# Nanobody variants against a bacterial DUF1330 protein

The target is a bacterial DUF1330 domain-containing protein. Its binding site spans helices, strands and loops, and mixes charged, polar and hydrophobic side chains.

Target sequence: MNQAKVFIVNSTSEADYKVYFVNFESDQKNHQLIAGGKLVKSKSEANVKVFMAKFSSDADIKIMRKNFPK

Starting nanobody (VHH) sequence: EVQLVESGGGVVQPGGSLRLSCAASGFTISNYNMYWYRQAAGIERELIASIFKEVTPGYVDSVKGRFTISRDNSENTMYLQMNSLRAEDTGLYYCAARGEGSYRGPDSDSVYWGQGTLVTVSS

In silico complex, binder last:
Amino acid sequence: MNQAKVFIVNSTSEADYKVYFVNFESDQKNHQLIAGGKLVKSKSEANVKVFMAKFSSDADIKIMRKNFPK
Amino acid sequence: EVQLVESGGGVVQPGGSLRLSCAASGFTISNYNMYWYRQAAGIERELIASIFKEVTPGYVDSVKGRFTISRDNSENTMYLQMNSLRAEDTGLYYCAARGEGSYRGPDSDSVYWGQGTLVTVSS
Repeated sequence: MNQAKVFIVNSTSEADYKVYFVNFESDQKNHQLIAGGKLVKSKSEANVKVFMAKFSSDADIKIMRKNFPK
Repeated sequence: EVQLVESGGGVVQPGGSLRLSCAASGFTISNYNMYWYRQAAGIERELIASIFKEVTPGYVDSVKGRFTISRDNSENTMYLQMNSLRAEDTGLYYCAARGEGSYRGPDSDSVYWGQGTLVTVSS
């Protein structure tokens, strides 16, 4: 099974998931959906697109920065 | 004409199992990122599981280990196998598809939604 190849998009209409950064492990939610994945340089390389939400209430995924794909 | 039709909902006891189906028409599901969402009373629709092109299927924390998403490309149908059901799994279950193109759905961002199938888990 392939790992997530993640690209950050600028609109919710293009995004598969909305993501919010949190500061504590106990605040994470659904982070395994993208954790262990890889950031890619282009939309065409991505199999997962994410939008960085401004509010935690809007997010599908809450993840610590250390766990976000690099 | 793009259409998603959910089926397989019903009433089950806690610990029981159900298999939901999402039959698609007007597009080929293998080319789309597909999702299951659910909506309990008084709560916004929440992501449950996803099956994307060339990605390991994804599950939210509350269902991981109990639910399995899959698709059958020859039947153009996505499935959600739900085991070890709990009262908190009660809700209206929706399938969704995200793809490119000019298709319209209930959402302006090119996401297409089904009408939902009701799952009730009660003793």

All structures and outcomes are computed rather than measured, with each effect drawn from a comparison of predicted interfaces. Every variant is compared with the parent sequence, the best design up to that point. Mutations are always in the binder, and numbering is sequential along each chain, not by an antibody scheme.

## 1. R98E

What does R to E at position 98 do? In CDR3, R98 forms a salt bridge with target D16 and hydrogen bonds to the backbone of target S13 and A15.

Predicted binding is greatly reduced, and the variant has no reliable pose. Glutamate cannot donate those hydrogen bonds, and its negative charge probably repels D16.

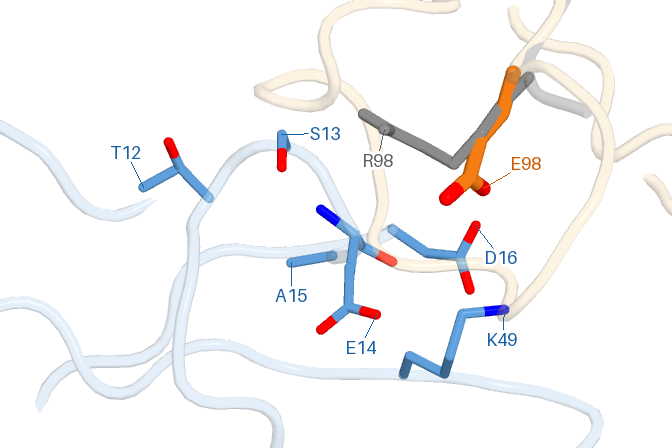
R98E on the parent's pose near target T12 to D16 and K49, with the old side chain gray, the new one orange and target residues blue. Dashes in these pictures mark polar contacts in a single prediction; the text follows the consensus of the predictions, so the two can differ.

## 2. R98M

How does R to M at position 98 fare? It replaces the arginine paired with target D16 by a long, uncharged side chain.

The mutation is predicted to weaken binding sharply. No dependable complex emerges, which suggests that length cannot substitute for arginine's charged tip.

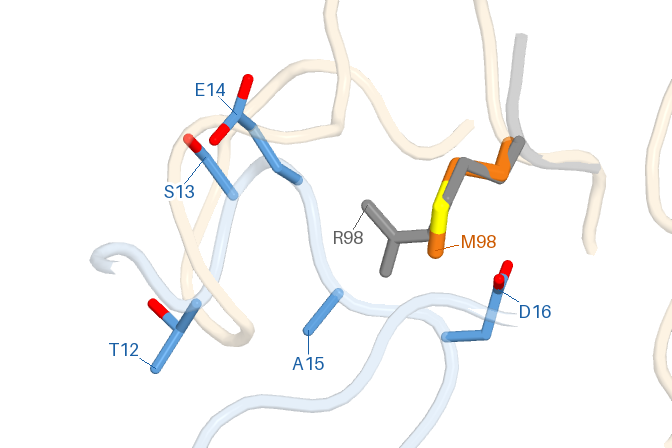
R98M overlaid on the parent's pose, beside target T12 to D16.

## 3. R98Q

What about R to Q at position 98? A neutral amide replaces the group that bonds to target S13, A15 and D16.

Predicted binding is again much reduced, and the binder's placement is uncertain. Glutamine can donate hydrogen bonds, but probably lacks the necessary reach and charge.

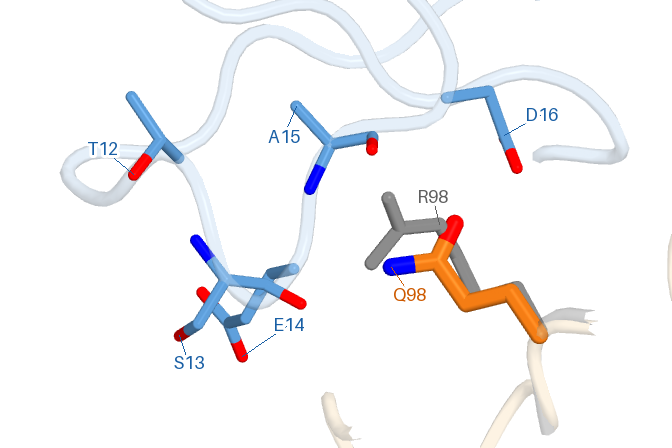
R98Q overlaid on the parent's pose, beside target T12 to D16.

## 4. Y35G

What follows from Y to G at position 35? This CDR1 tyrosine hydrogen bonds to target D16.

Predicted binding is reduced by a wide margin, with no trustworthy pose. Removing the whole side chain may leave a cavity or loosen the binder's backbone.

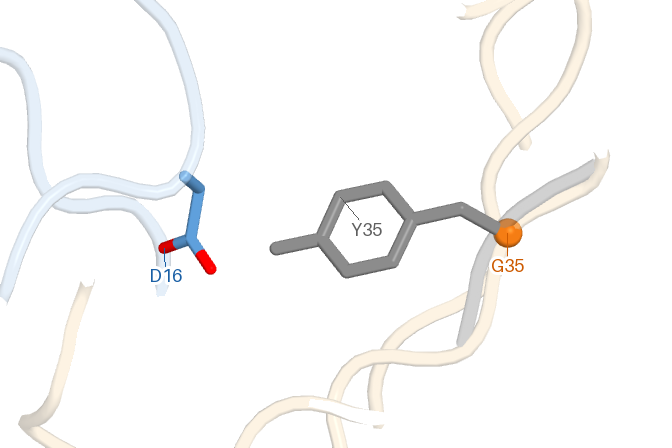
Y35G placed on the parent's pose, with target D16.

## 5. R98Y

How does the interface respond to R to Y at position 98? An aromatic ring takes over from the arginine that holds target S13, A15 and D16.

The variant is predicted to bind far more weakly and cannot be placed with confidence. A rigid, neutral ring seems unable to reproduce arginine's bonds. The starting design remains the parent sequence.

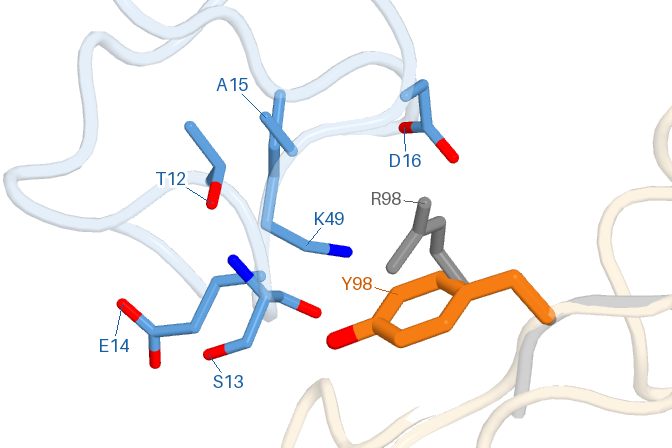
R98Y on the parent's pose, near target T12 to D16 and K49.

## 6. K53P

What is the effect of K to P at position 53? This CDR2 lysine only grazes target N47.

Predicted binding is improved, and P53 joins the parent sequence. Proline also just grazes N47, while binder P57 stops packing against target M1, so the contacts do not explain the gain. Proline may stiffen the loop in a suitable shape.

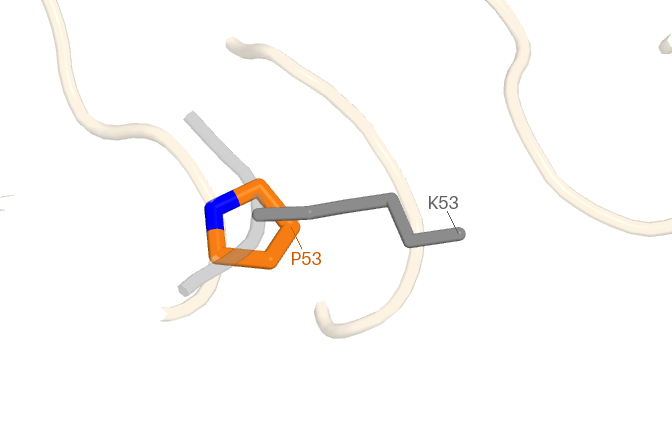
K53P, with no target residue near enough to be drawn.

## 7. T56A

Does T to A at position 56 matter? In the current parent sequence, this CDR2 threonine makes only faint contact with target N2.

Predicted binding is essentially unchanged, so T56 stays. Alanine rests against target M1, perhaps trading one minor contact for another.

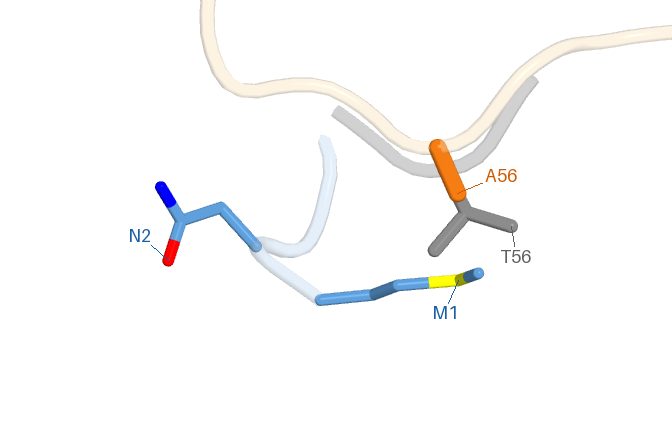
T56A beside target M1 and N2.

## 8. F52N

What happens with F to N at position 52? The CDR2 phenylalanine lies against target D16, Y17 and V48.

This is predicted to weaken binding severely, leaving no reliable pose. A small, polar amide is probably a poor cover for the hydrophobic surface of Y17 and V48.

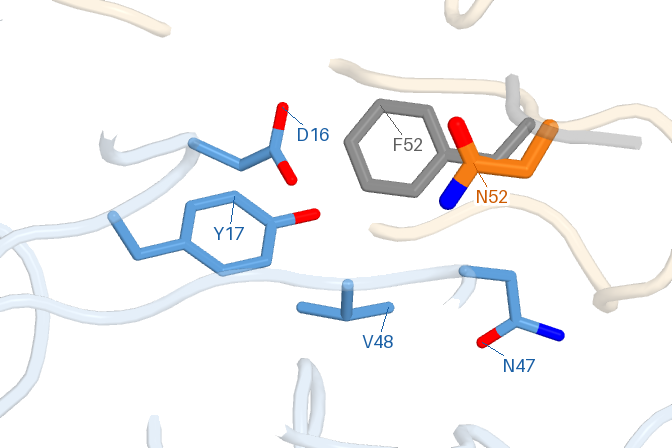
F52N on the parent's pose, with target D16, Y17, N47 and V48.

## 9. F52M

And F to M at position 52? A flexible hydrophobic chain replaces the ring that meets target D16, Y17 and V48.

Here too predicted binding is greatly reduced, and the arrangement of the complex is uncertain. Hydrophobicity alone appears insufficient, and the ring's broad, flat shape may be what fits. F52 is kept.

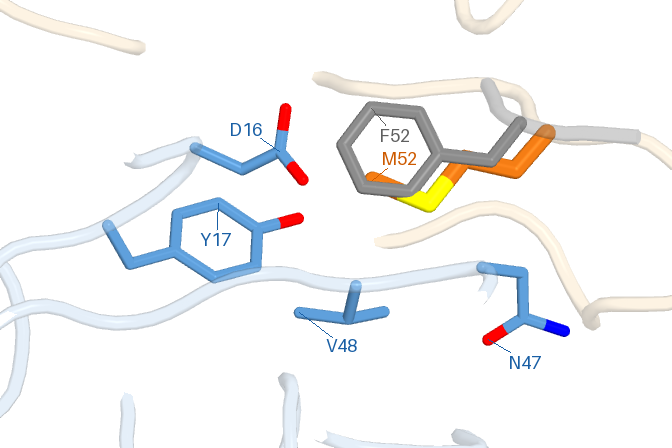
F52M with target D16, Y17, N47 and V48.

## 10. R98Q

How does R to Q at position 98 behave now that the binder carries P53? Arginine still bonds to target S13, A15 and D16.

As before, the mutation is predicted to weaken binding greatly, without a credible pose. The CDR2 proline apparently does not compensate for losing the arginine.

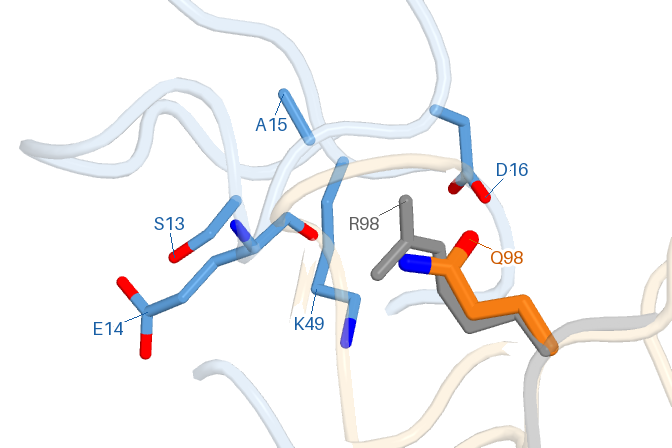
R98Q on the parent's pose, near target S13 to D16 and K49.

## 11. E100A

What comes of E to A at position 100? This CDR3 glutamate lightly brushes target A46.

The mutation is predicted to strengthen binding and is carried forward. Alanine has no consistent target contact, so no new interaction accounts for the result. Shedding a negative charge near a site containing target E14 and D16 may help.

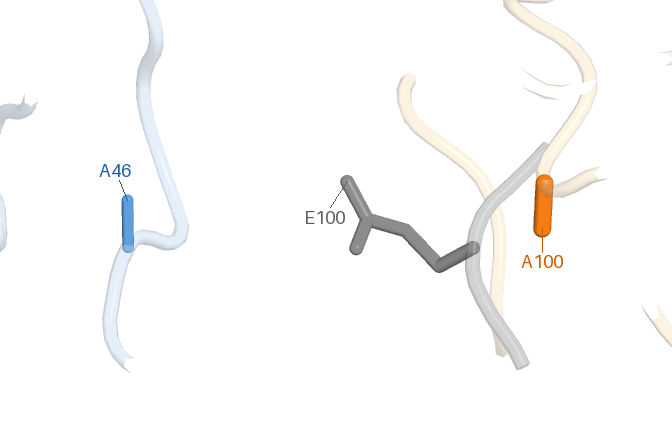
E100A with target A46.

## 12. E54N

What does E to N at position 54 change? In CDR2, the backbone of E54 hydrogen bonds to the backbone of target N2.

Predicted binding stays about level, and E54 is retained. Asparagine makes only glancing contacts with target N2, Q3 and N47, suggesting that this position contributes little through its side chain.

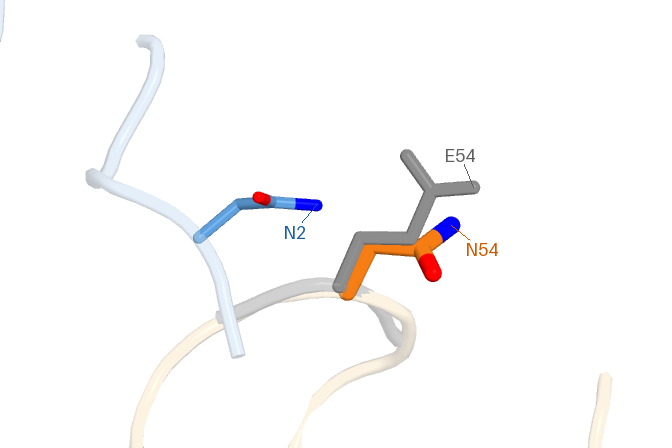
E54N beside target N2.

## 13. Y35L

How does Y to L at position 35 turn out? The tyrosine hydrogen bonds to target D16 and also packs against it.

Predicted binding is improved, and L35 enters the parent sequence. Leucine only skims target D16 and Y17, but packing appears elsewhere: binder N33 against target D16, binder L47 against target D60, and binder S50 against target Y17. The tyrosine's hydrogen bond thus seems dispensable. Leucine may let its neighbors settle closer while keeping bulk that glycine lacks.

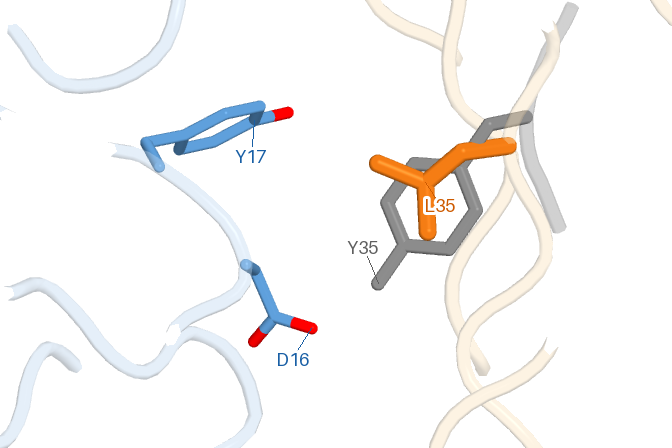
Y35L with target D16 and Y17.

## 14. G58Q

What results from G to Q at position 58? This CDR2 glycine is in marginal contact with target L33.

Predicted binding is reduced, so G58 stays. Glutamine packs against L33, binder T56 gains packing and a hydrogen bond with target N2, and the backbone of binder Y59 bonds to target Q32. However, hydrogen bonds from binder E54 to target N2 and from binder K64 to target Q32 disappear. The added bulk may shift this edge of the interface at a cost the new contacts do not repay.

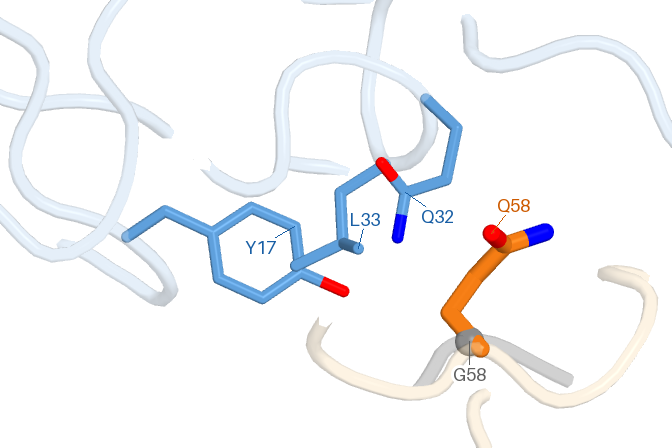
G58Q with target Y17, Q32 and L33.

## 15. Y59M

Does Y to M at position 59 make a difference? This CDR2 tyrosine scarcely reaches target L33.

Predicted binding is effectively unchanged, and Y59 remains. Methionine is just as peripheral, which may explain the tolerance, although binder T56 gains a backbone hydrogen bond with target N2.

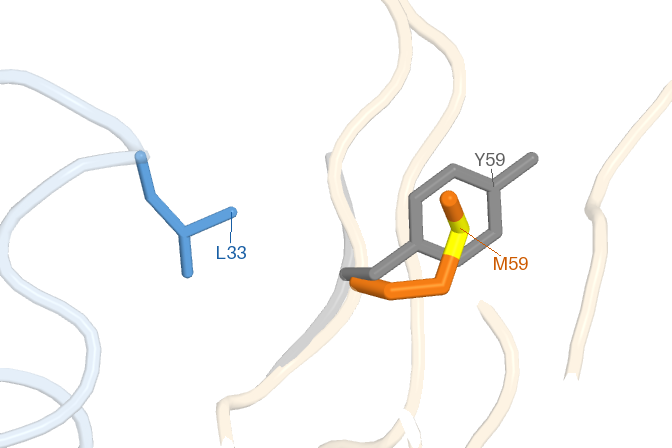
Y59M beside target L33.

## 16. R98S

What does R to S at position 98 bring? Arginine now packs along target E14, A15 and D16, in addition to its salt bridge and its bonds to the target backbone.

Predicted binding is greatly reduced, so R98 is kept. Serine hydrogen bonds to target D16, and binder Y37 bonds to that residue's backbone. At target Q32, bonds from binder Y59 and D61 replace the one from binder K64. These contacts probably cannot make up for arginine's charge and reach.

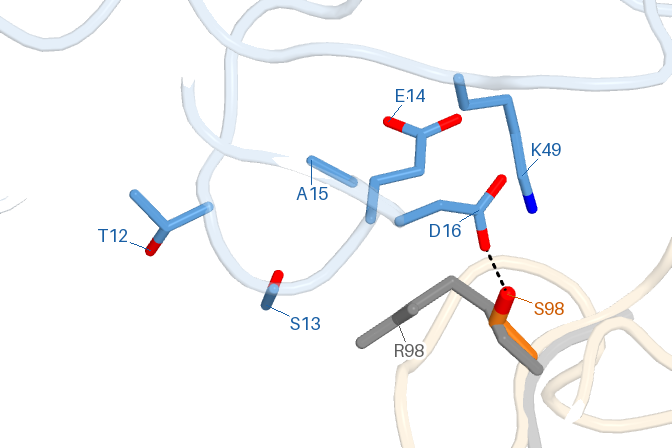
R98S near target T12 to D16 and K49.

## 17. G101S

How does G to S at position 101 compare? This CDR3 glycine sits at the fringe of target K43, S44, A46 and K49.

The mutation leaves predicted binding about the same and is not adopted. Serine rests against K43 and A46, and binder T56 gains a backbone hydrogen bond with target N2, apparently with little net benefit.

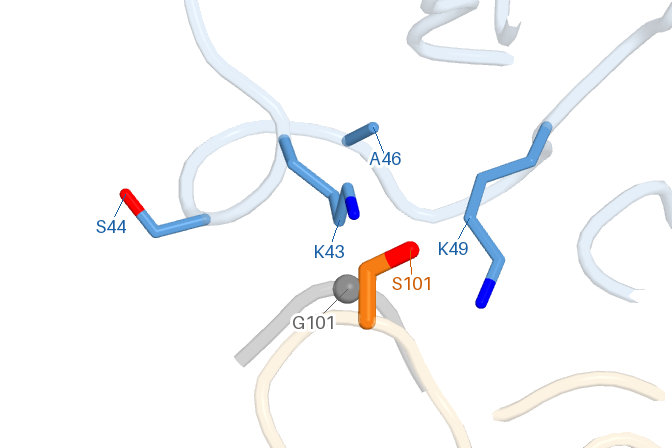
G101S with target K43, S44, A46 and K49.

## 18. N33F

What happens with N to F at position 33? This CDR1 asparagine packs against target D16 and hydrogen bonds both to it and to the backbone of target N47.

The mutation is predicted to weaken binding drastically, and no reliable pose is found. Phenylalanine can form neither hydrogen bond and probably crowds the charged D16. N33 stays.

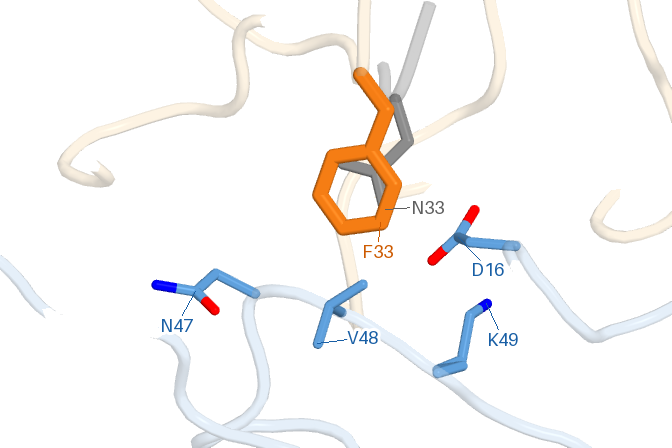
N33F on the parent's pose, with target D16, N47, V48 and K49.

## The best design

The best design carries K53P, E100A and Y35L, and its predicted binding is greatly improved over the start, with a confidently modelled interface.

Final sequence: EVQLVESGGGVVQPGGSLRLSCAASGFTISNYNMLWYRQAAGIERELIASIFPEVTPGYVDSVKGRFTISRDNSENTMYLQMNSLRAEDTGLYYCAARGAGSYRGPDSDSVYWGQGTLVTVSS

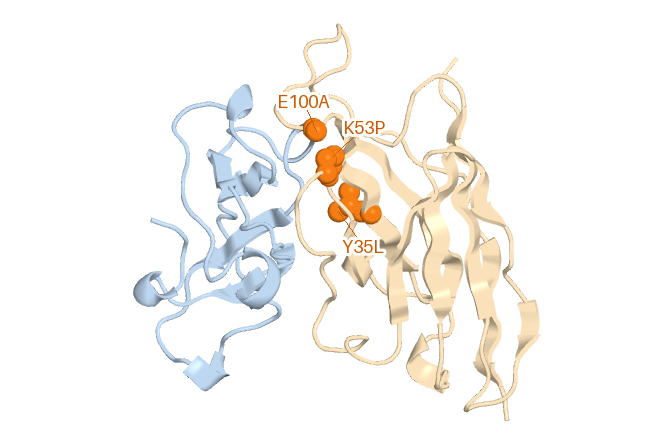
The whole final complex, with the target pale blue, the binder pale orange and the side chains that differ from the start as orange spheres.

## What does this target want from a binder?

The predictions favor an interface built around target D16 and Y17. At binder position 98 they favor arginine, which pairs with D16 and bonds to the nearby target backbone. Position 33 suits a small polar residue, asparagine, that links target D16 and N47. Position 52 suits a phenylalanine ring over target Y17 and V48, while at position 35 leucine is preferred to tyrosine and glycine is strongly disfavored.

Around this center, binder L47 and S50 meet target Y17, binder V60 and D61 meet target N30, binder K64 bonds to target Q32, and binder D109 pairs with target K43. None of these binder positions is varied, so their importance is untested.

At the margins, the predictions favor proline at binder position 53 and alanine at 100, though neither adds a contact, and they are indifferent to the mutations tried at 54, 56, 59 and 101. They argue against replacing binder R98 or F52, removing the side chain at 35, or adding bulk with phenylalanine at 33 or glutamine at 58.